The target is actin-depolymerizing factor 3 from Zea mays.

Target sequence: MANARSGVAVNDECMLKFGELQSKRLHRFITFKMDDKFKEIVVDQVGDRATSYDDFTNSLPENDCRYAIYDFDFVTAEDVQKSRIFYILWSPSSAKVKSKMLYASSNQKFKSGLNGIQVELQATDASEISLDEIKDRAR

Starting minibinder: MSEQEKKLDELIKMFEKFLNKATPEEQEILDKFLDDLAEAEEKDDEEKIEEYIDKLLELLKEFMKRL

Modelled complex:
Amino acid sequence: MANARSGVAVNDECMLKFGELQSKRLHRFITFKMDDKFKEIVVDQVGDRATSYDDFTNSLPENDCRYAIYDFDFVTAEDVQKSRIFYILWSPSSAKVKSKMLYASSNQKFKSGLNGIQVELQATDASEISLDEIKDRAR
Amino acid sequence: MSEQEKKLDELIKMFEKFLNKATPEEQEILDKFLDDLAEAEEKDDEEKIEEYIDKLLELLKEFMKRL
């Protein structure tokens, strides 16, 4: 993209890793970050299917922003297995304001390339993405 | 929510709404103020941080009059 207004590009690996998660169920989670110059969104971490929810939330930095995809599996009250693909804008209070602004402004563009997201969240601290909150949103 | 947190939330929402509509000149001006804000944050200068948040809010409101 050569548009001066929003200049943050999306590295092709982001879409490849998401496709692996969505289509092949190869990953439990993916995190994405902007590089130091805020020129490009790149893959940060990839968690395998054995990753616990606590491991996922511990992968999110306390003082910086991330985009995240988490594939949440659950069983309904009727004993039916289901899953939901969550998209999370992680924007903690202690992140730099410039970072929070640029992640927010790029959010819709980045999300639009991730076909198959079922639940969207924004979070400023871990309590907003607690396991209870995720369960509530999945139902 | 503190008044500072409310201002920051307002700034982020306005920035998100406006950035895709900014002219190249407006974008360059915003980038300069964001760099100044980042410098104030690096120095942990609370007074400057608040000052630049206020300036960015005013700047965005002025730019949006063009729309």

Every structure and outcome described here is a computer prediction, and none comes from a laboratory measurement.

The first step, Leu8Ala/Ile12Lys/Asn20Thr in the binder's first helix, is a predicted loss. In the starting design, Leu8 rests against target Val97, Ile12 lies along target Lys100, and Asn20 hydrogen-bonds to the backbone of target Arg5. The mutant cannot be placed reliably on the target, so its contacts are unknown. Less nonpolar surface and a positive charge near Lys100 are plausible causes. The starting design remains the baseline.

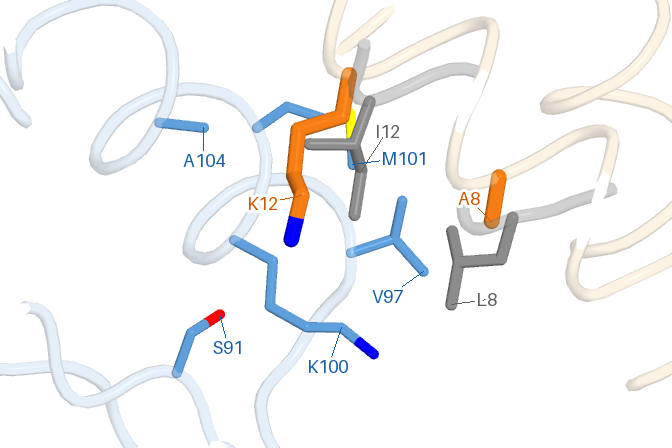
Ile12Lys and Leu8Ala near target Val97, Lys100 and Met101, with old side chains in gray, new ones in orange and target residues in blue. In every panel, a dashed line is a polar contact in that particular model; the text counts only contacts that most of the models share.

Glu16Ala/Gln27Arg/Ala38Asp brings a large predicted gain and becomes the baseline. In the second helix, Ala38 only grazes target Lys98, whereas Asp38 lies against it and forms a salt bridge. Ala16 keeps the glutamate's contacts with target Ala104 and Ser105, while Arg27 loosens the contact with target Arg5. The new charge pair is an appealing explanation, though the mutations are not tested separately.

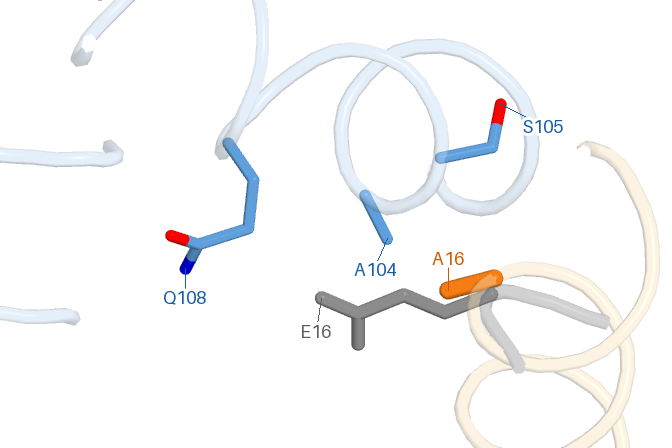
Glu16Ala beside target Ala104, Ser105 and Gln108.

With Leu8Val alone, computed binding goes up, and the mutation is kept. Valine meets target Val97 just as leucine does, and binder Ile12, one turn along the helix, gains contact with target Met101. The shorter side chain may let the helix settle closer while still offering Val97 a nonpolar partner.

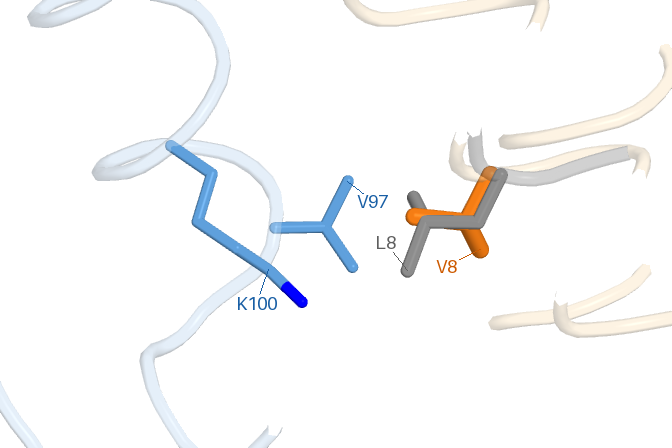
Leu8Val with target Val97 and Lys100.

Ile12Val/Leu34Met/Glu42Asp is computed to be favorable and is carried forward. Val12 retains target Lys100 and Met101 as neighbors, and Met34 takes over the leucine's contact with Met101. Asp42 forms a salt bridge with target Lys96, which Glu42 hardly reaches. Binder Asp38 switches its bridge from target Lys98 to Lys96, and binder Glu41 gives up a hydrogen bond to the Lys98 backbone. Gathering acids around Lys96 may account for the gain, but the two nonpolar substitutions could also contribute.

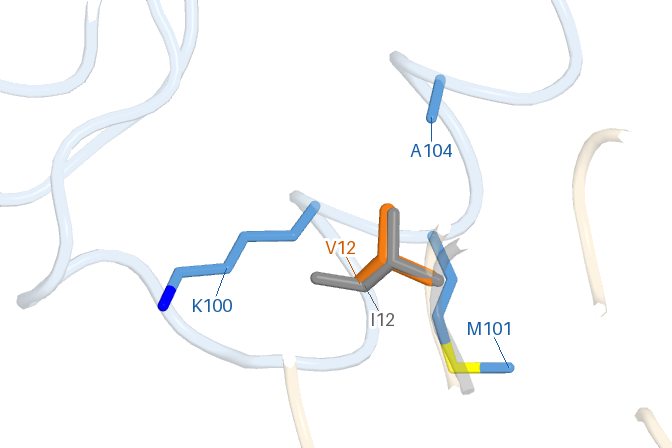
Ile12Val among target Lys100, Met101 and Ala104.

Leu11Met/Glu41Lys/Asp42Ala is far inferior by the score. Leu11 sits against target Met101, but methionine only brushes it and Val97. Lys41 still touches Val97, yet lacks the glutamate's hydrogen bond to its backbone and the contact with target Lys96. Ala42 cannot form a salt bridge, Asp38 loses its own, and the binder shifts. Replacing two acids with a base and a neutral residue probably spoils the charge match with Lys96.

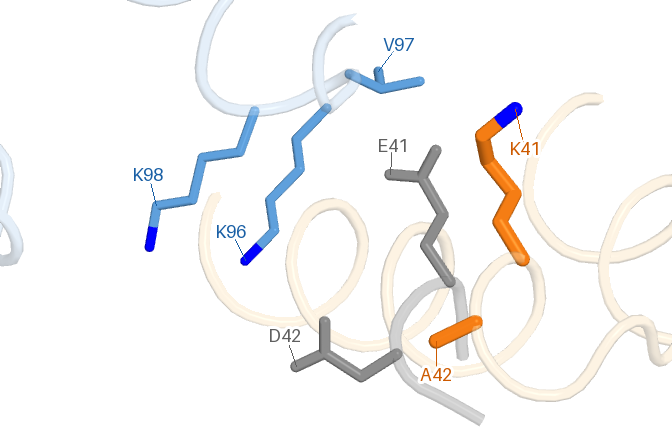
Glu41Lys and Asp42Ala opposite target Lys96, Val97 and Lys98.

The next step, Leu37Phe in the second helix, gives a large predicted loss. Leucine contacts target Val97, and the ring reaches both Val97 and Met101. Nearby, binder Asp35 loses its salt bridge to target Lys98, and Asp38 turns from Lys96 to Lys98. Touching more of the target need not mean fitting it better: the ring may be too bulky here, although the contacts alone do not explain so large a drop.

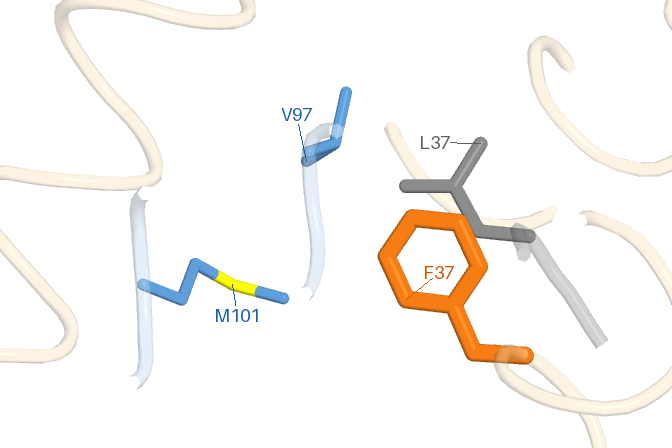
Leu37Phe next to target Val97 and Met101.

Under Leu11Thr/Phe15Tyr/Leu19Lys, all in the first helix, computed binding goes down. Thr11 loses the leucine's hold on target Met101. Tyr15 keeps target Met101 and Ser105 but lets go of Leu102, and Lys19 lies against Ser105 as leucine does. A small polar residue is probably a poor partner for the greasy methionine, though the added positive charge could also matter.

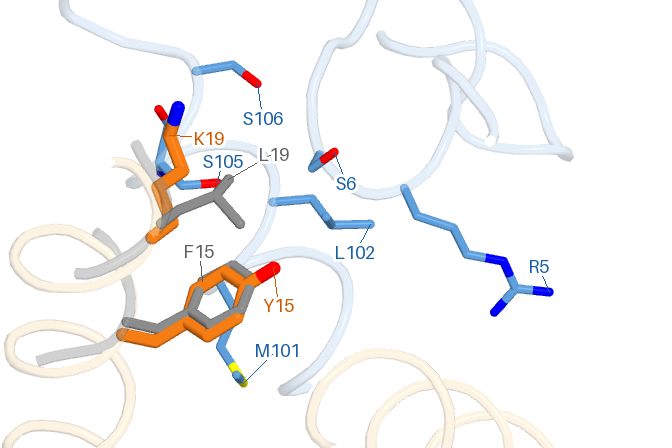
Phe15Tyr and Leu19Lys with target Met101, Leu102, Ser105 and their neighbors.

Phe15Tyr/Asp45Asn/Glu46Ser is about level with the baseline by the score and is not adopted. Tyrosine again keeps target Met101 and Ser105 without Leu102, and binder Asp38 gains a bridge to target Lys98. Positions 45 and 46, in a loop and the third helix, make no lasting target contact before or after. This suggests that the preceding loss owes more to position 11 or 19 than to the tyrosine.

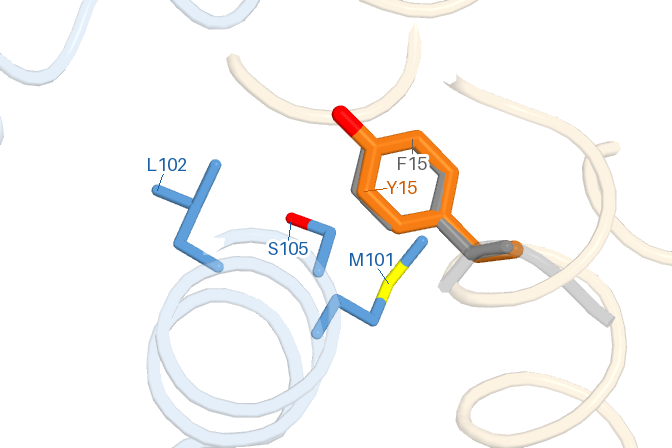
Phe15Tyr beside target Met101, Leu102 and Ser105.

Leu11Phe/Leu19Glu/Leu37Met is computed to be strongly unfavorable. Where Leu19 simply touches target Ser105, Glu19 makes a backbone-to-backbone hydrogen bond with Gly7, a hydrogen bond to Ser106 and a salt bridge with Lys109. Phe11 stays on target Met101, and Met37 extends from Val97 to Lys98 and Met101. However, the binder moves, parting its Val8, Val12 and Phe15 from target Val97, Lys100 and Met101, respectively. The new polar contacts apparently do not repay the disturbed packing.

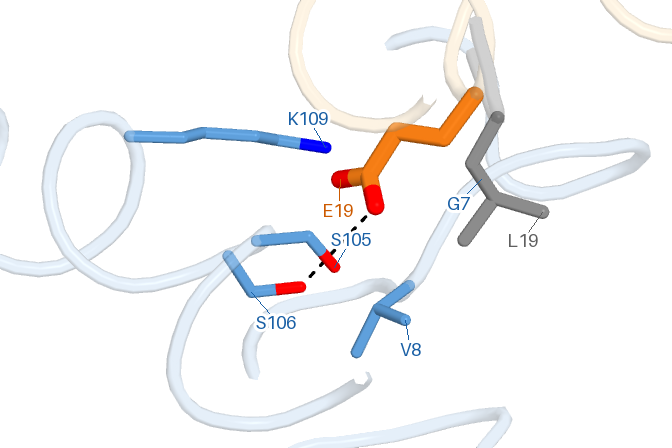
Leu19Glu near target Gly7, Ser106 and Lys109, with the old binder laid onto the new pose.

Pro24Met/Asp35Gln/Asp38Glu, in the second helix, leaves computed binding essentially unchanged, and the baseline stands. Met24 drops the proline's contact with target Met1. Gln35 replaces a salt bridge to target Lys98 with a hydrogen bond, while Glu38 bridges to Lys98 in place of Lys96. The two lysines seem to accept more than one arrangement of acidic and polar partners.

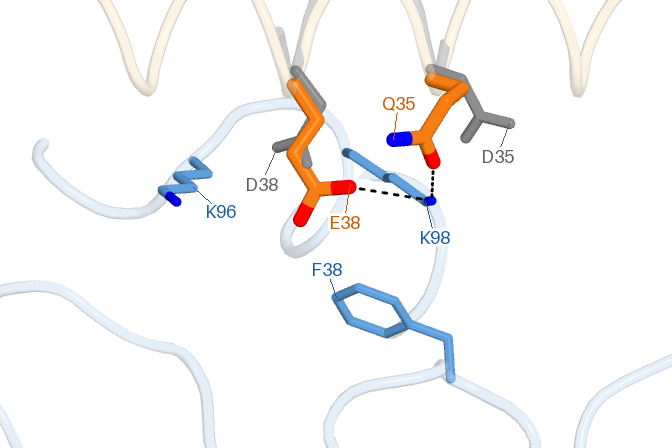
Asp38Glu and Asp35Gln with target Phe38, Lys96 and Lys98.

For Glu41Pro, the result is a large predicted loss. The glutamate lies against target Lys96 and Val97 and hydrogen-bonds to the Val97 backbone, whereas proline makes no stable contact. The binder shifts, and its Val8, Val12 and Ala16 leave target Val97, Lys100 and Ala104, respectively. Proline both removes the carboxylate and tends to distort a helix, so either effect could be responsible.

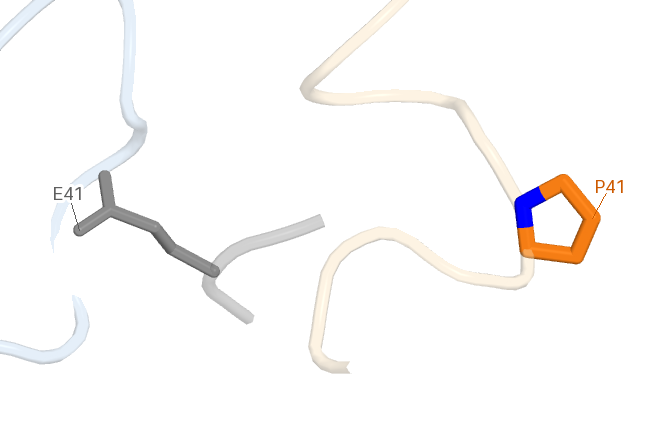
Glu41Pro, with the old binder laid onto the new pose and no target residue close enough to be drawn.

Leu11Val/Leu19Gln/Arg27Gln is computed to be neutral and is not retained. Val11 preserves the contact with target Met101, and Gln19 the one with target Ser105. Position 27 stays marginal, skimming target Asn3 instead of Ser6, Gly7 and Leu102. A smaller aliphatic residue thus appears adequate at position 11, and an uncharged polar one compatible with the serine facing position 19.

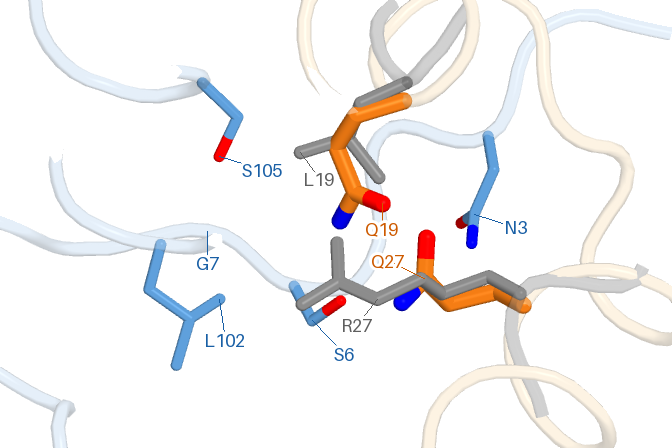
Leu19Gln and Arg27Gln near target Asn3, Ser6, Gly7, Leu102 and Ser105.

Val8Leu/Leu11Arg/Glu41Lys sends computed binding sharply down. Leu8 still meets target Val97, but Arg11 abandons target Met101, and Lys41 again lacks both the hydrogen bond to the Val97 backbone and the Lys96 contact. In the shifted complex, binder Phe15 loses target Leu102 and Ser105, and Asp38 loses its bridge to Lys96. Added positive charge probably suits this lysine-rich surface badly, and the step also reverses an earlier predicted gain at position 8.

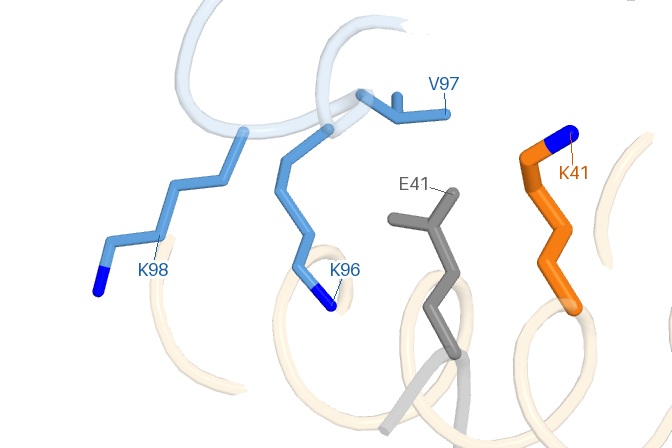
Glu41Lys facing target Lys96, Val97 and Lys98.

Phe15Tyr on its own produces neither a predicted gain nor a loss, so phenylalanine stays. The ring keeps target Met101 and Ser105 and releases Leu102, while binder Asp38 adds a bridge to target Lys98. With the mutation isolated, the extra hydroxyl looks tolerable and the Leu102 contact dispensable.

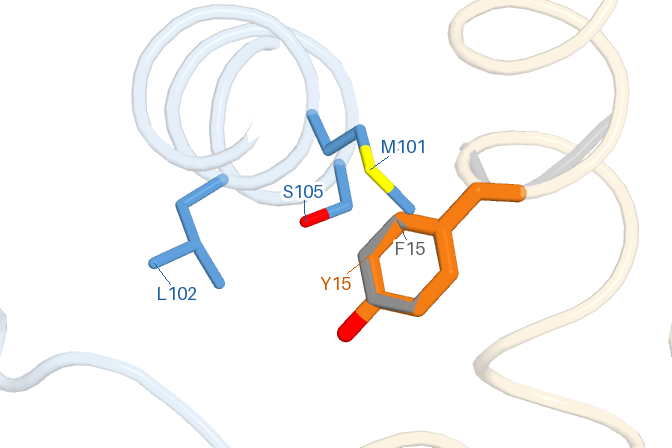
Phe15Tyr with target Met101, Leu102 and Ser105.

Asn20Asp, in the first helix, roughly ties with the baseline by the score and is left out. Although Asn20 bonds to the backbone of target Arg5 in the starting design, it has no persistent partner in the current baseline. Aspartate finds none either, which is presumably why its charge matters little.

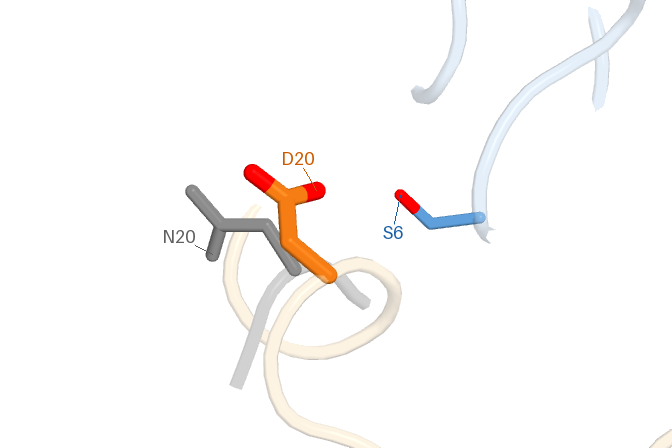
Asn20Asp in the vicinity of target Ser6.

With Pro24Gly/Glu26Gln/Leu57Ile, computed binding holds about steady, and the baseline is unchanged. Glycine trades the proline's contact with target Met1 for a faint approach to Ala2 and Asn3. Position 26 in the second helix and position 57 in the third engage the target in neither design. Once again, contact with the target's first residue seems to be worth little.

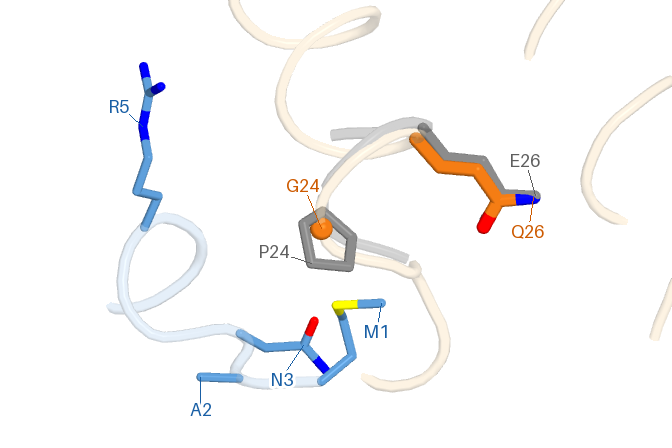
Pro24Gly and Glu26Gln near target Met1, Ala2, Asn3 and Arg5.

Leu11Phe/Arg27Asp/Leu37Phe is far inferior to the baseline by the score. Unlike the loosely placed arginine, Asp27 hydrogen-bonds to the backbone of target Ala4 and rests against Arg5. Phe11 and Phe37 keep the leucines' respective partners, target Met101 and Val97, but the binder is displaced: its Val8 leaves Val97, and its Val12 leaves Lys100 and Met101. Crowding by the rings is a reasonable inference, since Leu37Phe is already a large predicted loss alone.

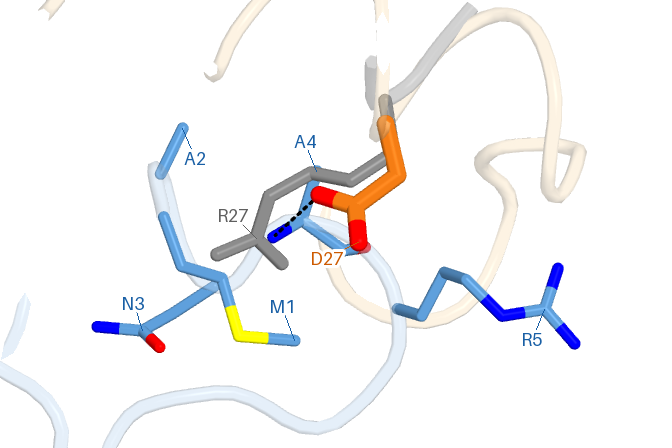
Arg27Asp beside target Ala4, Arg5 and the residues preceding them, with the old binder laid onto the new pose.

The best design overall is the baseline reached at the fourth step, which carries Leu8Val/Ile12Val/Glu16Ala/Gln27Arg/Leu34Met/Ala38Asp/Glu42Asp. It represents a large predicted gain over the start, and its interface is modelled with confidence.

Final sequence: MSEQEKKVDELVKMFAKFLNKATPEEREILDKFMDDLDEAEDKDDEEKIEEYIDKLLELLKEFMKRL

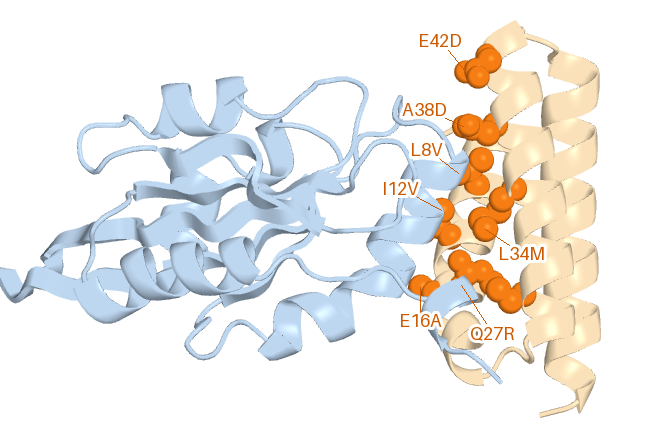
The whole final complex, with the target in pale blue, the binder in pale orange and the side chains that differ from the start as orange spheres.

The predictions favor a binder that covers target Val97 and Met101 with nonpolar side chains of moderate size. Binder Val8 and Leu37 meet Val97, while Leu11, Val12, Phe15 and Met34 surround Met101. Valine is preferred to leucine at position 8, and leucine to phenylalanine at 37. Position 11 accepts leucine or valine, and position 15 phenylalanine or tyrosine. Toward target Ala104 and Ser105, alanine serves at position 16, and leucine or glutamine at 19.

Beside this patch, the predictions favor acids facing target Lys96 and Lys98, supplied by binder Asp35, Asp38, Glu41 and Asp42. Positions 35 and 38 allow some variation, but every design lacking Glu41, with its hydrogen bond to the Val97 backbone, is a large predicted loss. The clearest things to avoid are phenylalanine at 37 and proline at 41. Combined mutations also argue against lysine at 41, a charge at 19, and polar, longer or aromatic residues at 11. Extra contacts at the rim bring no predicted benefit when the central packing is displaced.